# Variants of a minibinder against shikimate kinase

The target is a bacterial shikimate kinase: MHNQHKNSNHKIIYLIGKPGIGKYTISQELSKFGYVICDNHLINNPILSLLPYDGLSSVPESIWSTIAHIRHVVYNFIEQEAYNSYVLTNVLYEVETDQLIYQAVEQMAEKRKSLYIPVKLSISEKEHVKRIVNPSRKIRYKSINPEDVYIKYKLIEISHPNLLELDVTTRSAKESAETIVRHISCLQ

The starting binder is: MNLKEYFYRLAQLVAEDNDEESEKTGEEFRKYSKKNYPKASGGIEPDMTPAELVIWIADQFFD

Structure prediction before any mutation:
Amino acid sequence: MHNQHKNSNHKIIYLIGKPGIGKYTISQELSKFGYVICDNHLINNPILSLLPYDGLSSVPESIWSTIAHIRHVVYNFIEQEAYNSYVLTNVLYEVETDQLIYQAVEQMAEKRKSLYIPVKLSISEKEHVKRIVNPSRKIRYKSINPEDVYIKYKLIEISHPNLLELDVTTRSAKESAETIVRHISCLQ
Amino acid sequence: MNLKEYFYRLAQLVAEDNDEESEKTGEEFRKYSKKNYPKASGGIEPDMTPAELVIWIADQFFD
């Protein structure tokens, strides 16, 4: 029997949500179901951790082009390694650069022939504030000069048939992961 | 106070349901942001509650 895949069962989950909503803790629960975690900090930190970034100074554009190259390499690896299922995470706003990142993940999943499940997380204001101030949360400044952006950020709009919109206000990370897994079962 | 200090202080006051101090701190932050981030502060709506301000700070300044 050859090892060629006829009925691939590997999946790509993309968790999208505002800062502090619990994306990483949900991904940790998903890893118990066999998903390999590729969160957005994994892509950014090889470069950003070398810099004395304080949130007050702009990051040169050459740094962003380097990070974009690393992102391409990581996504190309995931595309070519068509064995594992992955959960990726990000904060994606309704701006062109974030739209391109979203499209890159969706296209990678399509080329990989994975089942693609974008998950857009929402939360009540009260619960969001409570999670943002949680002492175990590591907060980091954005890498762009905040004075260059003065409009209210809104999460990206997603039009994909597998999209799950998940309110995490009353759900633990475990309950959220279980809801995602149930959603995926219904898609198959 | 700096940006992080306003963020955590305002969030703590909101979580404690301290309406008087959260409104006062929110107004101080509006003045601080207009002085230090004049373009970005244009994204703050006049009727934002202290809770909405906390979330706005997270969206605007933090990952």
């Amino acid at each position: 029997m050859h090892n060629q895949h006829k009925n691939s069962n590997h999946k790509i989950i993309y968790l999208i949500g505002k800062p502090g909503i619990g994306k990483y803790t949900i991904s940790q629960e998903l890893s118990k179901f066999g998903y390999v975690i590729c969160d957005n900090h994994l892509i950014n930190n090889p470069i950003l951790s070398l810099l004395p970034y304080d949130g007050l100074s702009s990051v040169p554009e050459s740094i962003w082009s380097t990070i974009a190259h690393i992102r391409h390499v990581v996504y190309n690896f995931i595309e070519q390694e068509a064995y594992n299922s992955y959960v990726l995470t990000n904060v994606l706003y309704e701006v062109e650069t974030d739209q391109l990142i979203y499209q890159a993940v969706e296209q990678m999943a399509e080329k990989r022939k994975s089942l693609y499940i974008p998950v857009k997380l929402s939360i009540s204001e009260k619960e969001h504030v409570k999670r943002i101030v949680n002492p175990s949360r590591k907060i980091r400044y954005k890498s762009i000069n905040p004075e260059d952006v003065y409009i209210k950020y809104k999460l990206i709009e997603i039009s994909h048939p597998n999209l799950l919109e998940l309110d995490v206000t009353t759900r633990s990370a475990k309950e959220s992961a279980e809801t995602i897994v149930r959603h995926i079962s219904c898609l198959q | 106070m700096n940006l992080k200090e306003y963020f955590y202080r305002l969030a703590q006051l909101v979580a404690e349901d301290n309406d008087e101090e959260s409104e006062k701190t929110g107004e101080e932050f509006r003045k601080y942001s207009k002085k230090n981030y004049p373009k970005a502060s244009g994204g703050i709506e006049p009727d934002m509650t202290p809770a909405e301000l906390v979330i706005w700070i997270a969206d605007q300044f933090f990952d």

All structures and binding effects here come from computer modelling rather than measurement.

1. Does G42L improve the binder's affinity for the target? Yes, predicted affinity improves, and this variant becomes the incumbent, the design on which further changes are made. G42, in binder helix 3, only grazes the target's Y150, and leucine finds no lasting partner. The contacts do not explain the gain, though replacing glycine may steady the helix.

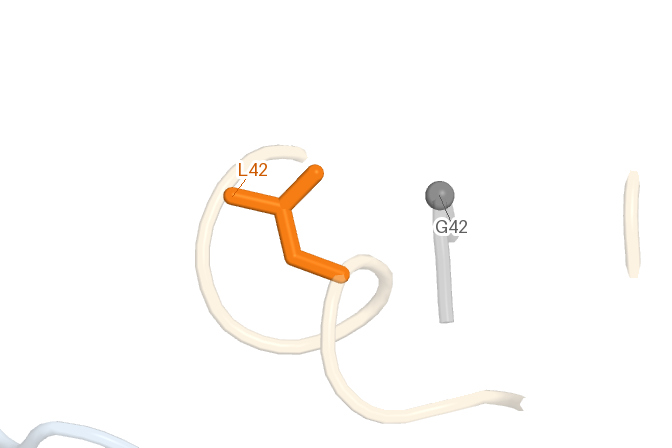
G42L is shown with the old residue gray and the new orange; target residues, blue in close-ups, are too distant to appear. Only one of the repeated predictions is pictured each time, with dashes for its possible hydrogen bonds; some don't hold up in repeat predictions, and the text doesn't count them.

2. How do M48L and A51D affect recognition of the target? Predicted recognition suffers, so the incumbent stays. Binder loop position 48 rests against the target's Y153 either way. In helix 4, A51 skims the target's E125 and V129, whereas D51 presses against E125. Pairing two acids may be costly, but neither change is tested alone.

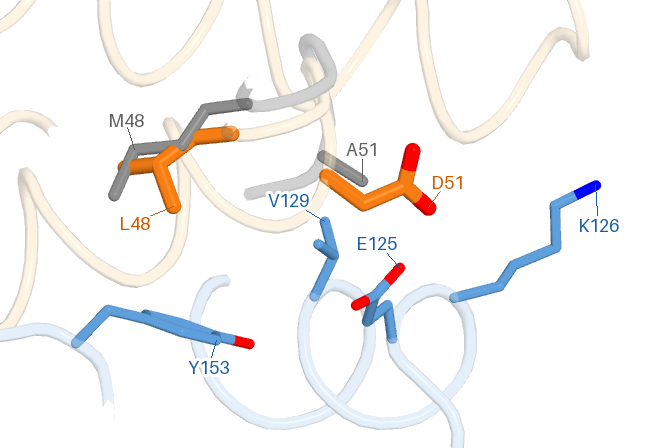
A51D and M48L appear with the target's E125, K126, V129 and Y153.

3. Is binding impaired by W56I and Q60L? Yes, predicted binding is severely impaired, and both are dropped. In the incumbent's helix 4, W56 brushes the target's Y153 and Q60 lies against its I151. The variant cannot be placed reliably on the target, so its contacts offer no explanation.

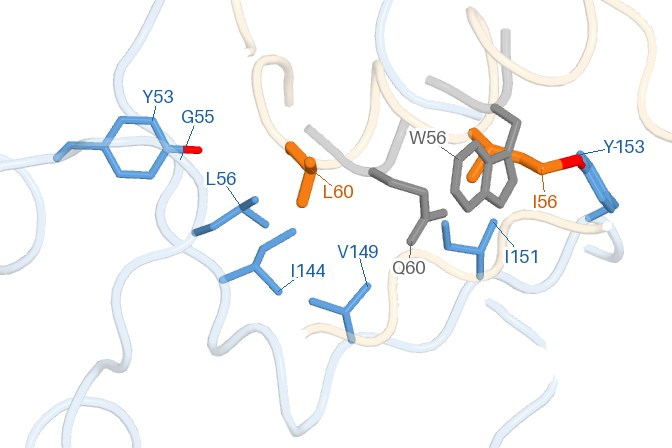
Q60L and W56I are shown with target residues including L56, I144, I151 and Y153.

4. Do I55E and D63E improve affinity? No, predicted affinity drops, and the incumbent stands. The binder's terminal residue keeps its salt bridge to the target's R140. In helix 4, E55 gains salt bridges to the target's K18 and K152, but gives up isoleucine's contacts with V129 and I132 and sits near the target's acidic E125. Lost nonpolar contact and repulsion plausibly outweigh the new bridges.

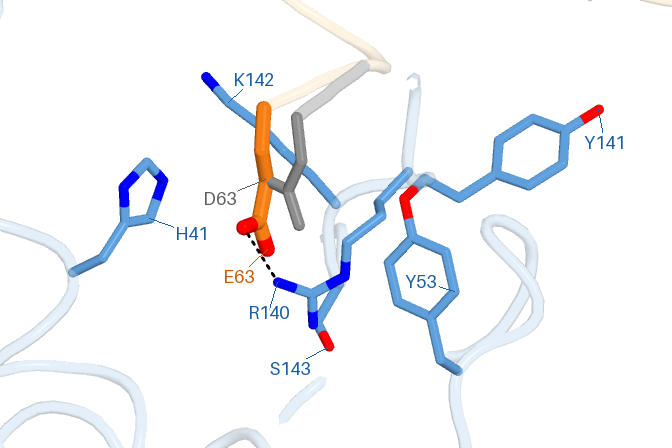
D63E is shown with target residues including H41, R140, Y141 and K142.

5. What do F7M and A15L do to recognition? Predicted recognition improves, and both helix 1 changes are carried forward. M7 keeps the target's I132 as a neighbour and trades V133 for I139. A15 hardly reaches the target's K126, while L15 nestles against K126, V129 and K130. That broader contact may help, although the credit cannot be divided.

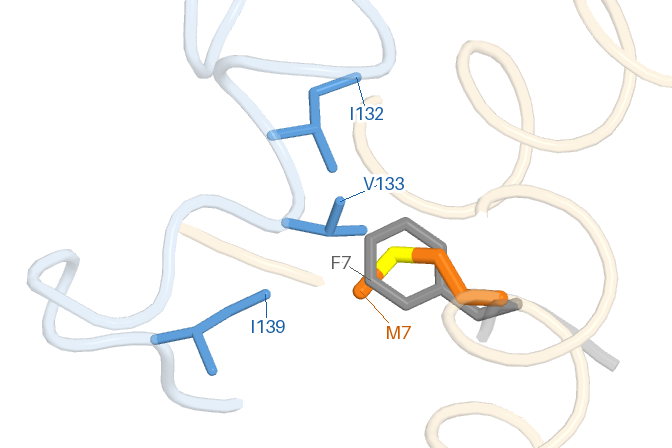
F7M appears beside the target's I132, V133 and I139.

6. Do L3F, K39E and Q60F impair binding? Not at all; predicted binding is enhanced, giving a new incumbent. Binder position 3 moves from the edge of the target's Y141 onto L56, and position 39 exchanges the target's E147 for a hydrogen bond to S58. Where Q60 makes only glancing contacts, F60 settles against the target's L56 and I144. Any of these changes could contribute.

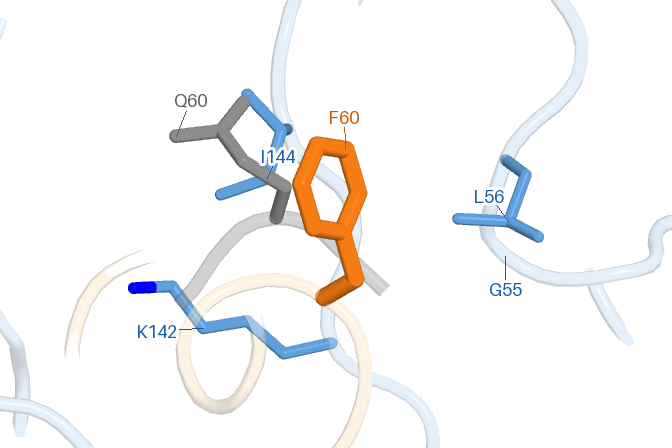
Q60F is shown with the target's G55, L56, K142 and I144, the old binder overlaid on the new pose.

7. Does D63W raise affinity? No, predicted affinity falls sharply, and D63 stays. The binder's last residue escapes the like charge of the target's D39 and leans on its W64 and K142, but loses a backbone hydrogen bond to its G20. A bulky ring may be hard to accommodate at this end of the chain.

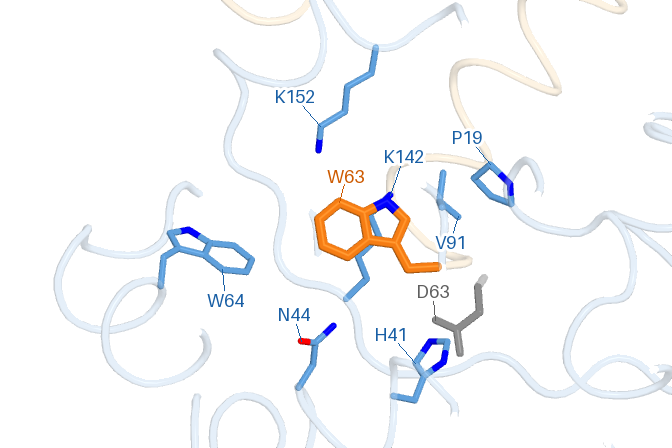
D63W appears among target residues including P19, H41, W64 and K142.

8. What is the effect of F60Q on recognition? Predicted recognition suffers greatly, so F60 is kept. Glutamine still touches the target's I144 but no longer its L56. This change stands alone, suggesting that an aromatic ring suits these nonpolar surroundings much better than a polar amide.

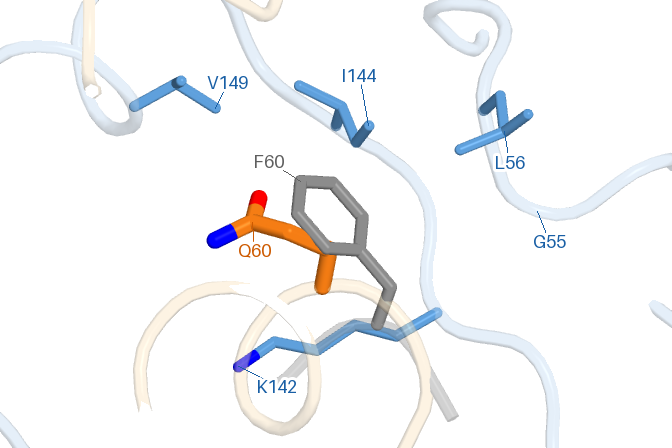
F60Q is shown with the target's G55, L56, K142, I144 and V149.

9. Is binding impaired when F3V and D59E accompany F60Q? No, predicted binding is preserved, though the incumbent stays. The binder shifts, and V3 loses touch with the target's L56. In helix 4, E59 forms a salt bridge with the target's K18 in place of K142, while Q60 hydrogen-bonds to the target backbone at P146 and V149. Together, F3V and D59E appear to offset the cost of F60Q.

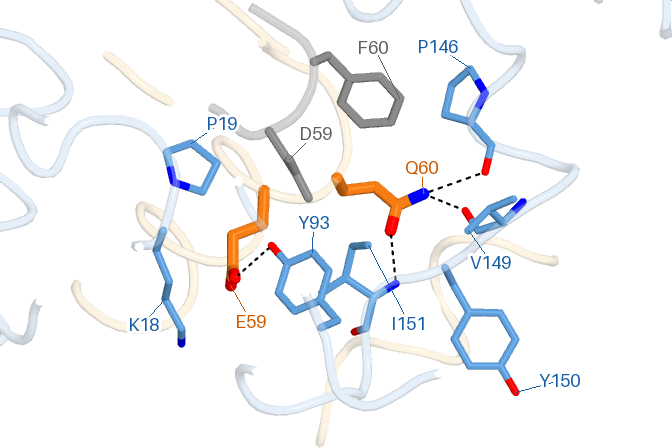
D59E and F60Q appear with target residues including K18, Y93, P146 and V149.

10. Does D59W improve affinity? No, predicted affinity drops, and the change is discarded. Tryptophan retains contact with the target's P19, Y93 and I144 and reaches V149, but the hydrogen bond to Y93 and salt bridge to K142 disappear. These polar links seem worth more than added bulk.

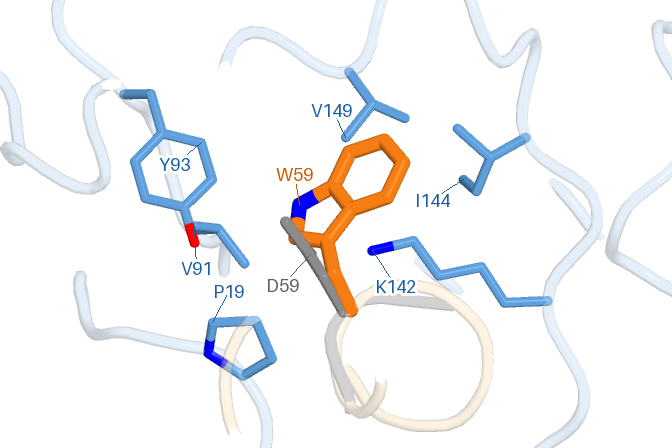
D59W is shown with target residues including P19, Y93, K142 and I144.

11. How does E39N affect recognition? Predicted recognition suffers, so E39 remains in helix 3. Glutamate hydrogen-bonds to the target's S58, whereas asparagine holds no stable contact, perhaps because it is too short to reach a partner.

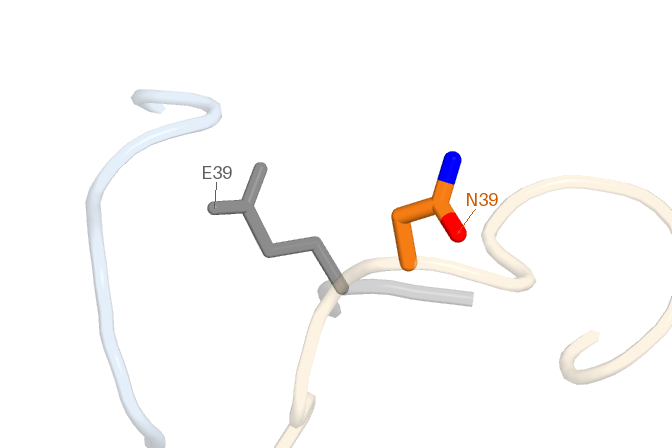
E39N is shown with the old binder overlaid on the new pose and no target residue near enough to draw.

12. Is binding impaired by F60M? Yes, predicted binding is impaired, and the incumbent holds. Methionine keeps the target's I144 and loses L56, as glutamine does, but at a smaller cost. Nonpolar character probably supplies part of what this position needs, with the ring's shape adding more.

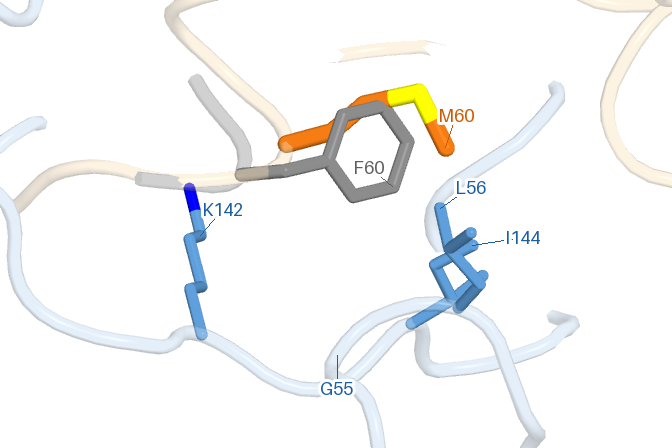
F60M appears beside the target's G55, L56, K142 and I144.

13. Does E39K increase affinity? No, predicted affinity is steady, and E39 is retained. Lysine gives up the hydrogen bond to the target's S58 and lies against its E147. That bond therefore looks dispensable, and reach may matter more here than the sign of the charge.

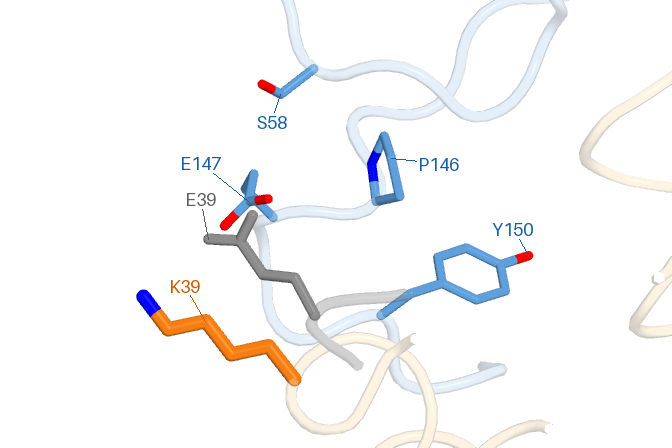
E39K is shown with the target's S58, P146, E147 and Y150.

14. What does L42M do to recognition? Predicted recognition looks essentially the same, so L42 stays. Leucine skims the target's V149 and Y150, and methionine makes fuller contact with Y150 to no evident benefit. This fits the idea that position 42 mainly supports the binder's own helix.

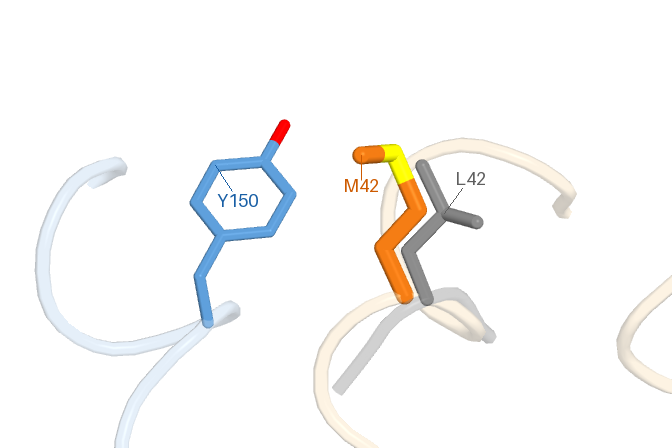
L42M appears next to the target's Y150.

15. Do F3V and D59E impair binding when F60 is left in place? Not at all; predicted binding is enhanced, and this variant becomes the incumbent. Binder position 3 exchanges the target's L56 for Y141. E59 keeps the hydrogen bond to the target's Y93, moves its salt bridge from K142 to K18 and reaches Y153. The longer acid may fit better, but its effect is not separated from that of F3V. Comparison with variant 9 again favors F60, even though the ring now leaves the target's L56, so that particular contact cannot be its whole value.

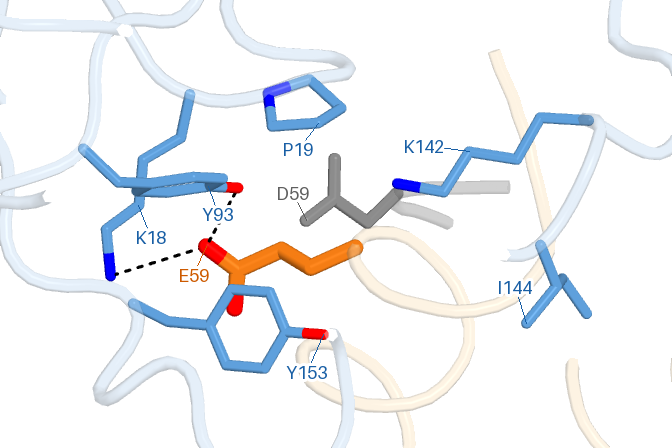
D59E is shown with the target's K18, P19, Y93, K142, I144 and Y153.

16. Do A40T and E59P improve affinity? No, predicted affinity drops steeply, and neither is kept. In helix 3, position 40 loses only a faint contact with the target's V149. P59 touches the target's P19 and I132 but forfeits the links to K18, Y93 and K142, and the binder shifts. Proline may also distort helix 4, though a contribution from A40T cannot be excluded.

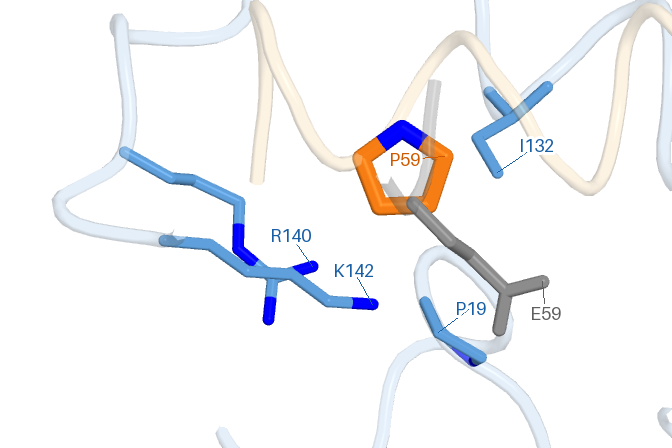
E59P appears with the target's P19, I132, R140 and K142, the old binder overlaid on the new pose.

The best design overall is variant 15, which has a confidently modelled interface and is predicted to bind far better than the start. It differs from the start by L3V, F7M, A15L, K39E, G42L, D59E and Q60F.

Its sequence is: MNVKEYMYRLAQLVLEDNDEESEKTGEEFRKYSKKNYPEASLGIEPDMTPAELVIWIAEFFFD

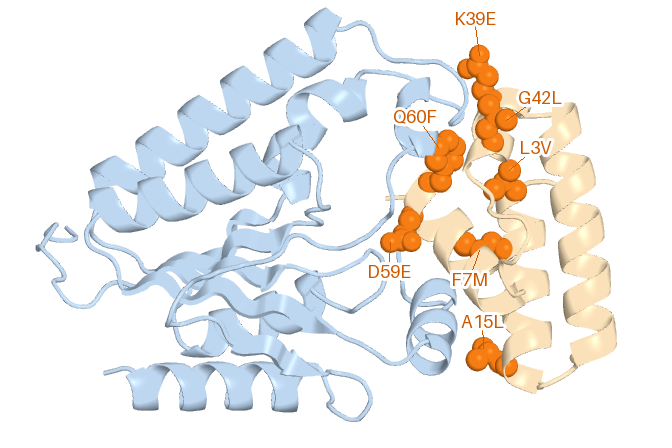
The final complex shows the target in pale blue and the binder in pale orange, with side chains that differ from the start as orange spheres.

The predictions favor a largely nonpolar binder face over the target's V129, I132 and V133, supplied by M7, Y8, A11 and L15 in helix 1 and by V54, I55 and A58 in helix 4. They favor an acid at binder position 59, within reach of the target's K18 and Y93, and phenylalanine at 60, against its I144. The binder's F61 and D63 add backbone hydrogen bonds to the target's K142 and R140, while F62 covers the target loop from I139 to Y141. A long charged side chain of either sign serves at binder position 39, and leucine or methionine at 42.

The predictions disfavor tryptophan at binder positions 59 and 63, glutamine or methionine at 60, and asparagine at 39. Proline at 59, new acids at 51 or 55 near the target's E125, and W56I with Q60L also look best avoided, although that evidence comes only from combined changes.